Interviewer: The target is the FZ domain of mouse Frizzled-6: HSLFTCEPITVPRCMKMTYNMTFFPNLMGHYDQGIAAVEMGHFLHLANLECSPNIEMFLCQAFIPTCTEQIHVVLPCRKLCEKIVSDCKKLMDTFGIRWPEELECNRLPHCDDT

The starting antibody Fv, numbered sequentially along each chain, is: VH: QVQLQESGPGLVKPSETLSLTCTVSGFSSDSTFMHWVRQAPGKGLEWLGVIYTDGDTQYNTPFTSRLTISVDTSKNQFSLKLSSVTAADTAVYYCARFHRSKDQHWGQGTLVTVSS VL: EIVLTQSPDFQSVTPKEKVTITCRASQSEPIVVHWYQQKPDQSPKLLIKHNDDLQSGIPSRFSGSGSGTDFTLTINSLEAEDAATYYCQQKDPETRTFGQGTKLEIK

Co-folded model of the target and the binder:
Amino acid sequence: HSLFTCEPITVPRCMKMTYNMTFFPNLMGHYDQGIAAVEMGHFLHLANLECSPNIEMFLCQAFIPTCTEQIHVVLPCRKLCEKIVSDCKKLMDTFGIRWPEELECNRLPHCDDT
Amino acid sequence: QVQLQESGPGLVKPSETLSLTCTVSGFSSDSTFMHWVRQAPGKGLEWLGVIYTDGDTQYNTPFTSRLTISVDTSKNQFSLKLSSVTAADTAVYYCARFHRSKDQHWGQGTLVTVSS
Amino acid sequence: EIVLTQSPDFQSVTPKEKVTITCRASQSEPIVVHWYQQKPDQSPKLLIKHNDDLQSGIPSRFSGSGSGTDFTLTINSLEAEDAATYYCQQKDPETRTFGQGTKLEIK
């Protein structure tokens, strides 16, 4: 039972998630919401393109992870990642948007853990 | 399922502010942006702007000085205000959620006539 | 400030013929386009997304092609129900500009 402190989400693009609490560090090693928000901002152009329905949810799960119970972290899952990359590939190629190395889909957990 | 309905006055006098509301029903928890598009009679489609999930906006360049798009999350309503209207602003106005993966949702459109 | 120019503005065509509609961007940087169909008194309908991705439920006689700044919508063997106005729309992180439209009339 590890101890860490959940905090309310303050990043506006993530305030409408199904969760309202977050914790740090995140998958990318950011230590607070301020840093995570700046880094997430580099990818908001992809969300604004509306190429996949779940991009904002994915980015928020990765950069502003849910804090459900103090010992459990829910990460974005592989199949969601793969769908987003597939849906957005043509636009990413056209606009020169690089998918972050830390979020390579093969590094993420499977969506179904039963 | 999601439904979009535009409403507002059908007649606006020149130099006044055109004000429209888009009401969303059947809204899912999916994060979505709301776009506004208009179409003058017999003319083509013209994208006006978008409001993002955080309330930030992006407007088509010709409209940046006259257009305000906003949201009232408590009422699930999106608003468009266009100031200093002229006859050139006579059009059918649509609110729309543009392509995601599968479906776009468009309102029926509402005609606004700018006339004395 | 992208302007999308479609060609032609209007075309009257015979059923069963092939129709080609073009869309050209005013800028040199590559874009991505959607194609829409709009029938009288109806909201626009998405036909093709991301240059060439035909949407579910759209007849296979419709296809999209092109890349960079020049794009084409093709209707192979036109049917009477295809009488409509067709628009290209650029897809960009900040804007969703439409072309001026191409009206097809069936004879």

Designer: Every structure and binding effect discussed here is a computed prediction, not a measurement.

Interviewer: What would you expect from heavy H99D, light V32I and light P93S together?

Designer: Stronger predicted binding, so this becomes the incumbent, the design that further replacements build on. Light I32 keeps valine's contacts with target L91, T94 and F95, and the longer side chain also reaches K90. Light S93 stays against target H45 but gives up L49 and F95, while heavy D99 has no steady partner. The credit cannot be divided among them.

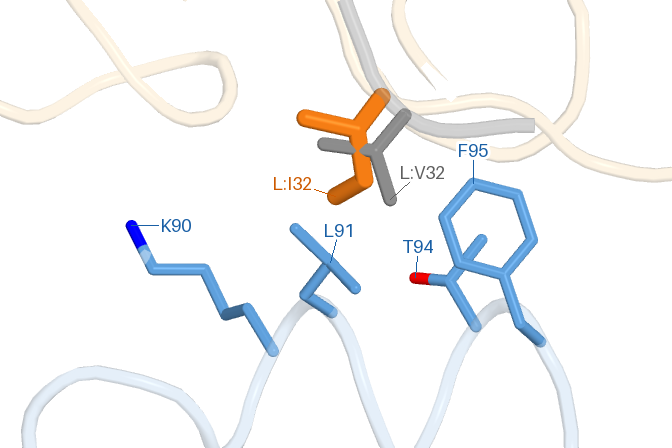
Light V32I is shown beside target K90, L91, T94 and F95, with the old side chain gray, the new one orange and the target's residues blue. Throughout, dashed lines are the polar contacts of just the one model drawn; the description keeps to bonds found in a majority of the models.

Interviewer: Do heavy D30S, light I31M and light K91E hurt binding?

Designer: No, they help slightly in the prediction, and all are kept. Heavy S30 settles against target K16, which the aspartate only grazes. Light M31 stays peripheral, and light E91 still touches target L49 but lacks lysine's hydrogen bond to its backbone. Nearby, light P30 gains contact with target T94 and F95, which may contribute.

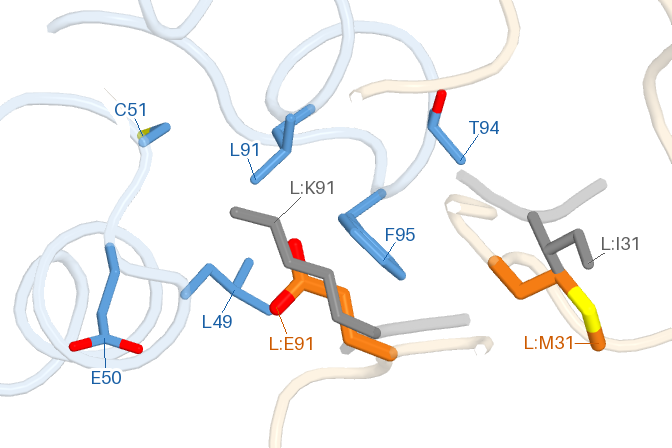
Light K91E and I31M appear with target L49, E50, C51, L91, T94 and F95.

Interviewer: Is heavy D99H, on its own, harmful or helpful?

Designer: Harmful, by the prediction, so the incumbent stands. Neither side chain holds a steady contact with the target. Heavy Y52 loses touch with target R13, but the local contacts do not explain the result.

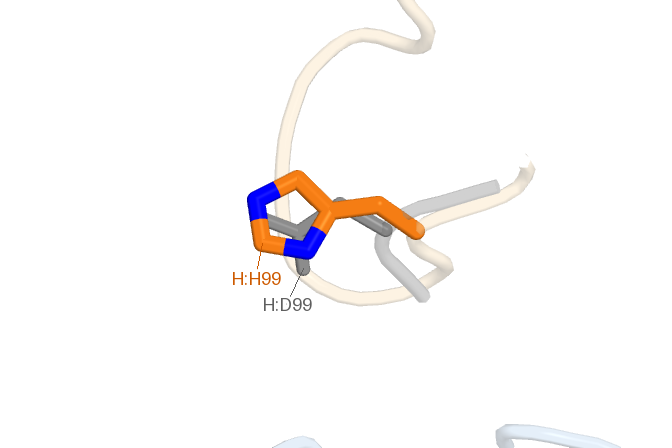
Heavy D99H is shown with no target residue near enough to draw.

Interviewer: Should I expect heavy D54Q, heavy F98G and light H50E to leave binding intact, or change it?

Designer: Expect it roughly intact, and the incumbent stays. Heavy Q54 trades a salt bridge with target R13 for a hydrogen bond, and light E50 retains the backbone hydrogen bond to target K90. Target E50 loses its hydrogen bond with heavy H35 but gains a salt bridge with heavy R100, so the changes may cancel.

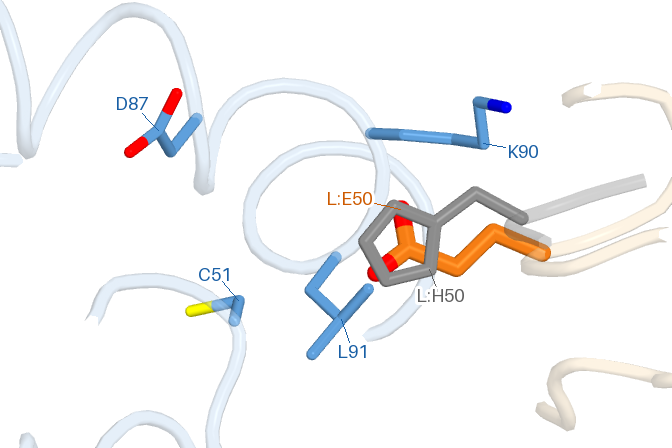
Light H50E is drawn among target C51, D87, K90 and L91.

Interviewer: Is complex formation favoured or disfavoured by heavy F33H, F98E and R100L?

Designer: Strongly disfavoured in the model, so none is kept. Heavy H33 hydrogen-bonds to target E50 but loses phenylalanine's contacts with A47 and E56, while heavy L100 meets target P53. Heavy E98 puts a negative charge beside target E50, which loses its bond to heavy H35. Repulsion is a plausible cause, though this round does not isolate it.

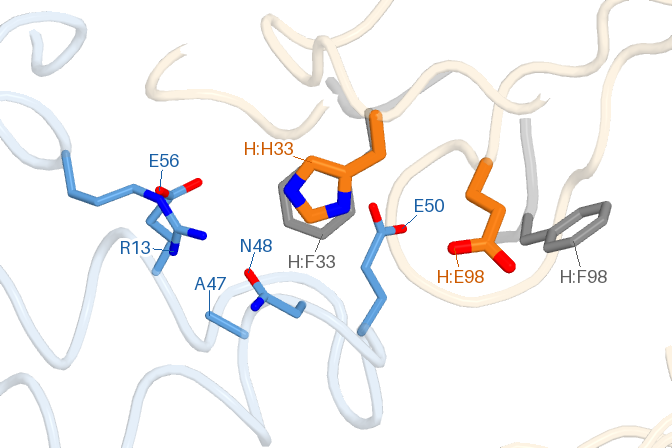
Heavy F33H and F98E appear with target R13, A47, N48, E50 and E56.

Interviewer: What would you expect from heavy T53H with light E91I and D92I?

Designer: Likely weaker binding, so the incumbent holds. Heavy H53 keeps a hydrogen bond to target E56. Light I91 shifts from target L49 to L91, and light I92 lies against target L91 and F95. These look like reasonable nonpolar matches, but heavy F33, Y52 and D54 lose contact with target E56, R13 and P12 respectively, perhaps outweighing them.

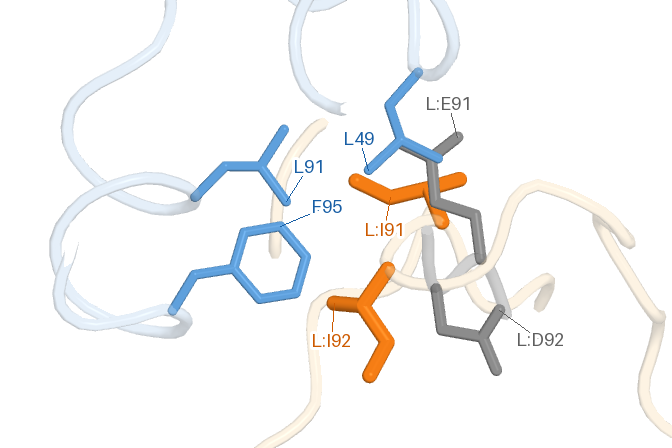
Light D92I and E91I are shown near target L49, L91 and F95.

Interviewer: Do heavy F33H, light I32V and light S93Y hurt binding?

Designer: Yes, predicted binding weakens, and they are dropped. Light Y93 reaches beyond target H45 to L49 and F95, but light V32 only skims target L91, T94 and F95. Heavy H33 bonds to the backbone of target A47 while losing E56, and heavy H35 loses its bond to target E50. No single replacement can be blamed.

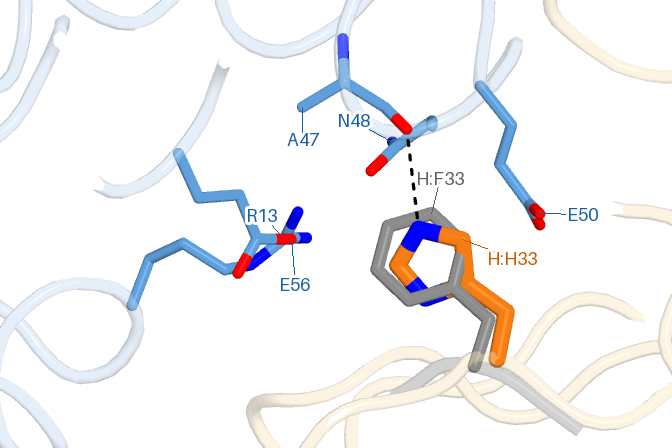
Heavy F33H is drawn with target R13, A47, N48, E50 and E56.

Interviewer: Is light I32V with light E91I harmful or helpful?

Designer: Neither, as computed, and the incumbent remains. Here light V32 covers target L91, T94 and F95 as isoleucine does, suggesting that the smaller branched side chain can serve this patch. Light I91 loosens the contact with target L49, while heavy R100 gains a hold on target P53.

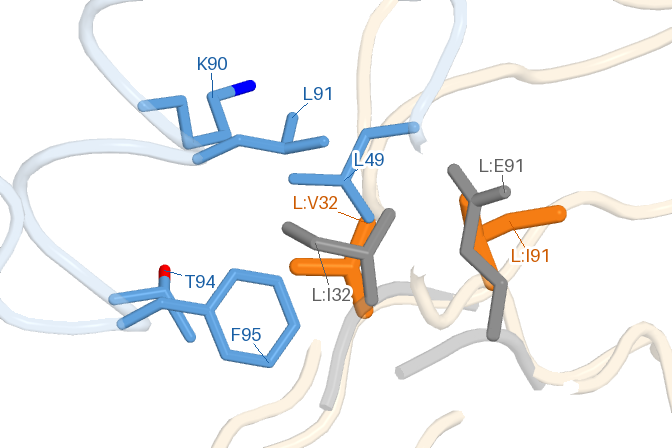
Light I32V and E91I appear beside target L49, K90, L91, T94 and F95.

Interviewer: Should heavy F33H, heavy R100L and light I32V leave binding intact, or change it?

Designer: They are predicted to leave it about intact, and are not carried forward. Heavy H33 again bonds to the backbone of target A47 and loses E56. Heavy L100, like the arginine, only brushes target L49 and E50, and light V32 loses target F95. Since this combination is tolerated, suspicion falls on heavy E98 and light Y93 in the earlier rounds with heavy F33H.

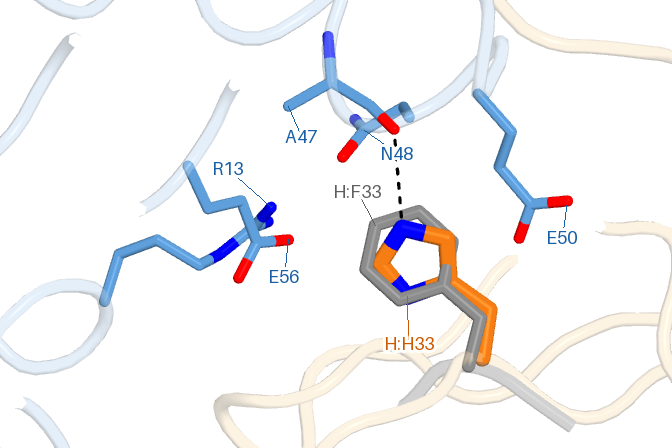
Heavy F33H is shown among target R13, A47, N48, E50 and E56.

Interviewer: Is complex formation favoured or disfavoured by heavy D54Q alone?

Designer: Neither, in the model, so the aspartate stays. Glutamine still rests against target P12 and R13, and replaces the salt bridge with hydrogen bonds to target R13 and E56. A neutral polar group can apparently stand in for the charge here.

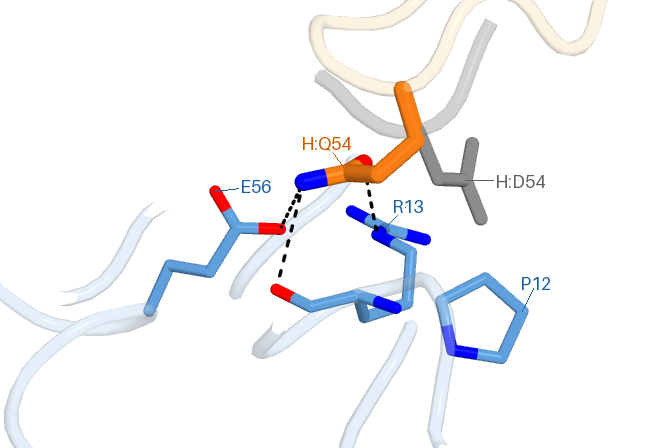
Heavy D54Q appears with target P12, R13 and E56.

Interviewer: What would you expect if light I32S and S93L were applied?

Designer: Expect weaker binding, leaving the incumbent in place. Light L93 adds target L49 and F95 to serine's contact with H45. Light S32, however, loses target T94 and scarcely reaches L91 and F95. A small polar side chain is probably a poor cover for that largely nonpolar helical surface.

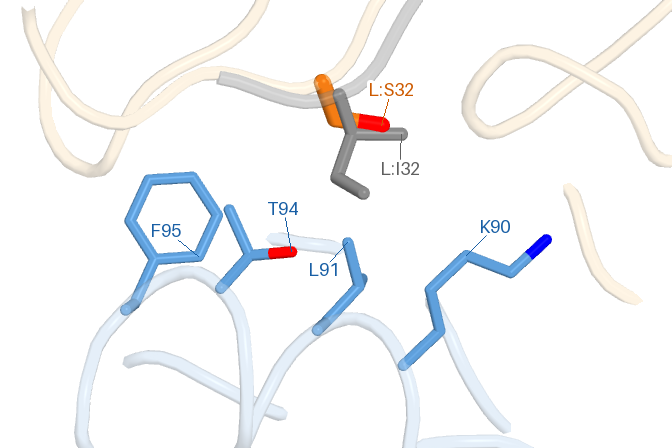
Light I32S is drawn beside target K90, L91, T94 and F95.

Interviewer: Does light S93L by itself hurt binding?

Designer: No, it is predicted to help slightly, and it joins the incumbent. This CDR-L3 leucine keeps target H45 and extends to F95, a natural partner for a nonpolar side chain. Light I32 also regains target K90. The comparison points to light I32S as the source of the previous round's loss.

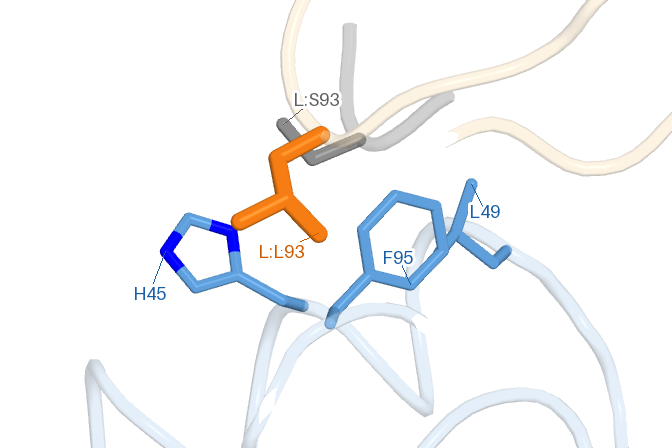
Light S93L is shown with target H45, L49 and F95.

Interviewer: Is heavy D99H with heavy K102E harmful or helpful?

Designer: Neither, by the prediction, so nothing changes. In this incumbent, heavy D99 bonds through its backbone to target E50, bringing like charges close. Histidine gives up both the bond and that proximity, and leans on target P53, as does heavy E102. Heavy S101 loses target P53, so CDR-H3 seems mostly to redistribute its contacts.

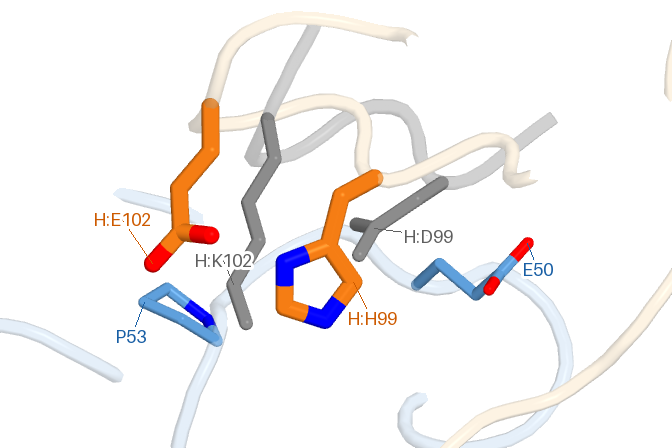
Heavy D99H and K102E appear near target E50 and P53.

Interviewer: Should I expect heavy D99H, light I32V and light D92T to change binding?

Designer: Expect it essentially intact, with the incumbent retained. Heavy H99 keeps the backbone hydrogen bond to target E50 without the like charge. Light V32 holds only target L91, and light T92 eases away from target F95. Relief of repulsion might offset the thinner contact, but the effects are not separated.

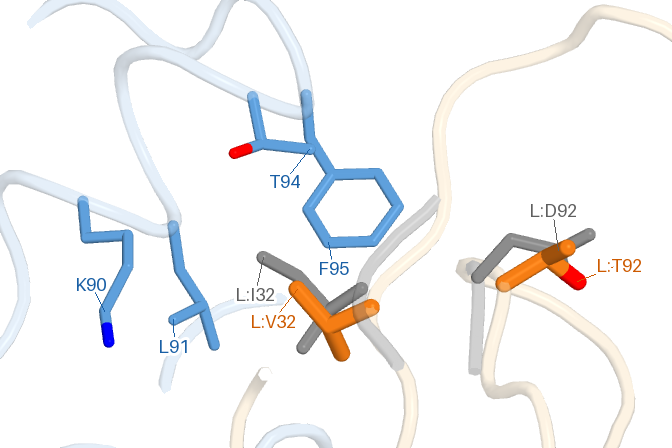
Light I32V and D92T are drawn with target K90, L91, T94 and F95.

Interviewer: Is complex formation favoured or disfavoured by light D53Y?

Designer: Neither, as modelled, and the tyrosine is not kept. It forfeits aspartate's salt bridge with target K90 and finds no lasting partner. That bridge may be dispensable, or a new one between heavy R100 and target E50 may compensate.

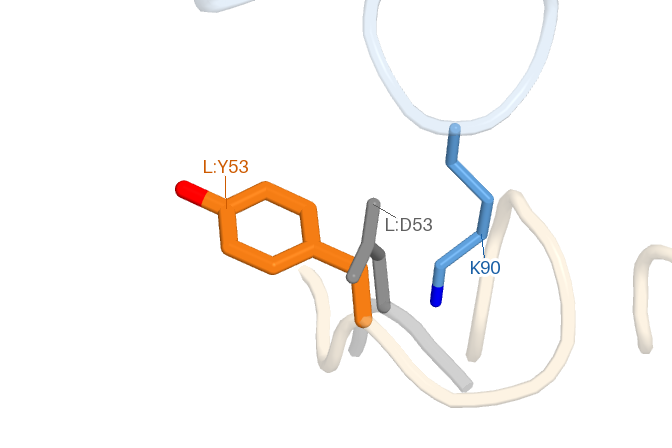
Light D53Y is shown beside target K90.

Interviewer: What would you expect from light N51E and E94Y?

Designer: Stronger predicted binding, making this the incumbent. In CDR-L2, light E51 forms a salt bridge with target K90, which the shorter, neutral asparagine hardly reaches, while light D53 gives up its own. Light Y94 lies against target H45, where glutamate has no steady contact, and light R96 gains a salt bridge with target E50. Either replacement, or both, could be responsible.

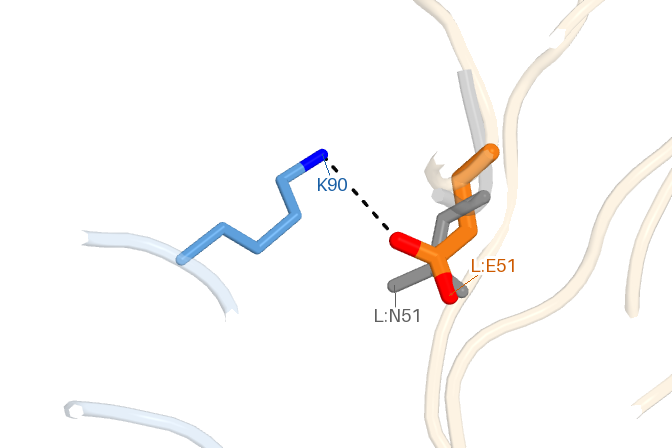
Light N51E appears with target K90.

Interviewer: Do heavy R100L and light D92F hurt binding?

Designer: Yes, the predicted loss is large, and both are discarded. Heavy L100 loses arginine's contact with target P53 and only grazes E50. Light F92 just brushes target F95, so the bulky ring gains little, and light P30 loses target T94. These modest shifts do not fully explain the size of the drop.

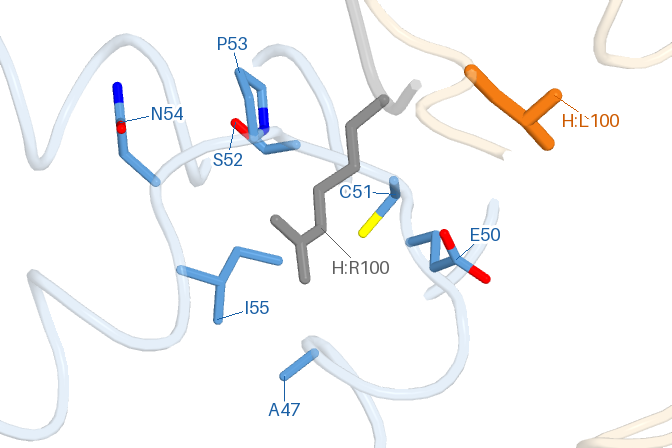
Heavy R100L is drawn with target residues including E50, C51, S52 and P53.

Interviewer: Is heavy R100L alone harmful or helpful?

Designer: Neither, in the prediction, so arginine stays. Its contacts with target E50 and P53 give way to a hydrogen bond between the backbones of heavy L100 and target E50, which needs no charged side chain. This implicates light D92F in the previous round, at least alongside the leucine.

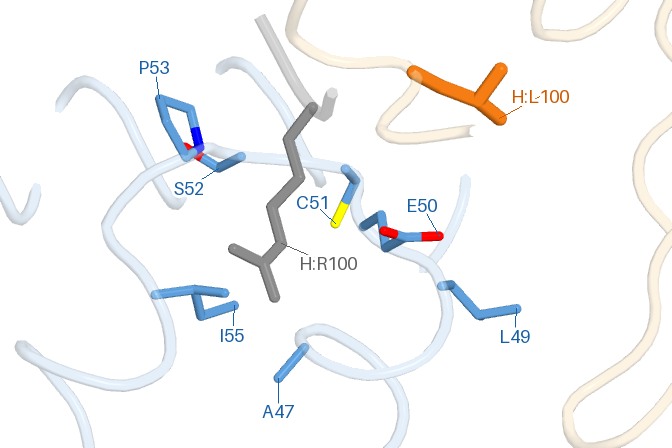
Heavy R100L is shown among target residues including L49, E50 and P53.

Interviewer: Should heavy D99H and R100L together leave binding intact, or change it?

Designer: Expect a change for the worse, so the incumbent stands. Heavy H99 gains a hydrogen bond to target E50, and heavy L100 moves onto target L49, C51 and L91. Meanwhile heavy H35 loses its bond to target E50, and heavy Y52 and T53 no longer rest against target R13 and E56. Since leucine alone is tolerated, the histidine seems costly here, perhaps by disturbing neighbouring loops.

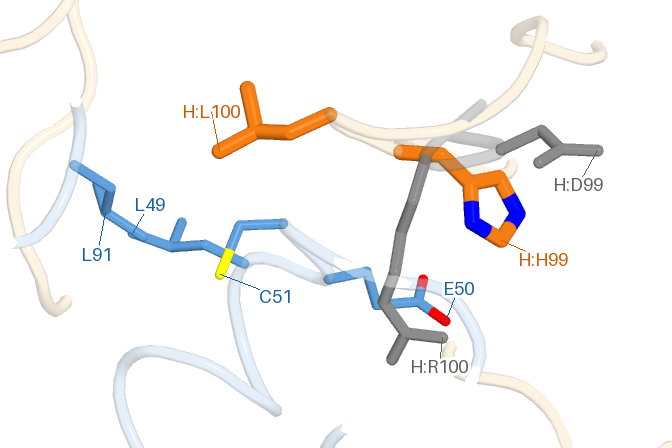
Heavy R100L and D99H appear with target L49, E50, C51 and L91, with the old binder laid onto the new pose.

Interviewer: Which design comes out best overall?

Designer: The one carrying heavy D30S and H99D with light I31M, V32I, N51E, K91E, P93L (by way of serine) and E94Y. Its predicted binding is far better than the start's, and its interface is modelled with confidence.

Its sequence is: VH: QVQLQESGPGLVKPSETLSLTCTVSGFSSSSTFMHWVRQAPGKGLEWLGVIYTDGDTQYNTPFTSRLTISVDTSKNQFSLKLSSVTAADTAVYYCARFDRSKDQHWGQGTLVTVSS VL: EIVLTQSPDFQSVTPKEKVTITCRASQSEPMIVHWYQQKPDQSPKLLIKHEDDLQSGIPSRFSGSGSGTDFTLTINSLEAEDAATYYCQQEDLYTRTFGQGTKLEIK

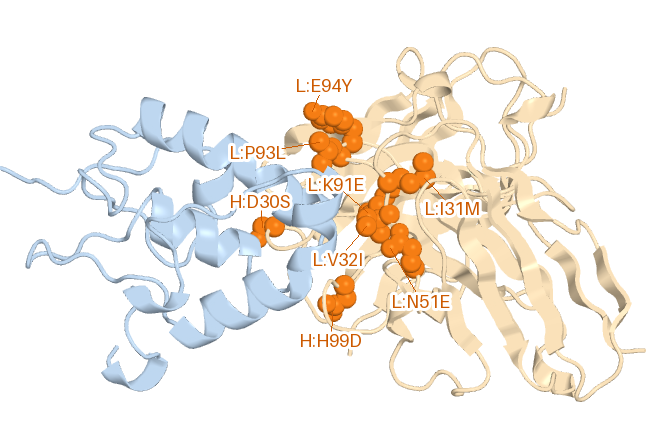
The whole final complex shows the target in pale blue and the binder in pale orange, with side chains that differ from the start as orange spheres.

Interviewer: What does this target want from a binder?

Designer: The predictions favour nonpolar cover for target L91, T94 and F95, with isoleucine at light 32, though valine is often tolerated. They favour leucine at light 93, spanning target H45 and F95. The best design also offers target K90 acids at light 51 and 52, and target H45 a tyrosine at light 94, although the gain from light 51 and 94 is only seen jointly.

Around target E50 it keeps the aromatic heavy F33, the hydrogen-bonding heavy H35 and the positive light R96. Heavy T53 bonds to target E56, while target R13 meets heavy Y52 and either aspartate or glutamine at heavy 54. Heavy 100 accepts arginine or leucine.

The predictions argue against serine at light 32 and, less directly, against a bulky nonpolar residue at light 92 or an acid at heavy 98. Histidine at heavy 99 is at best neutral compared with aspartate. Added contacts alone are a poor guide, because several variants gain them locally while losing others across the interface.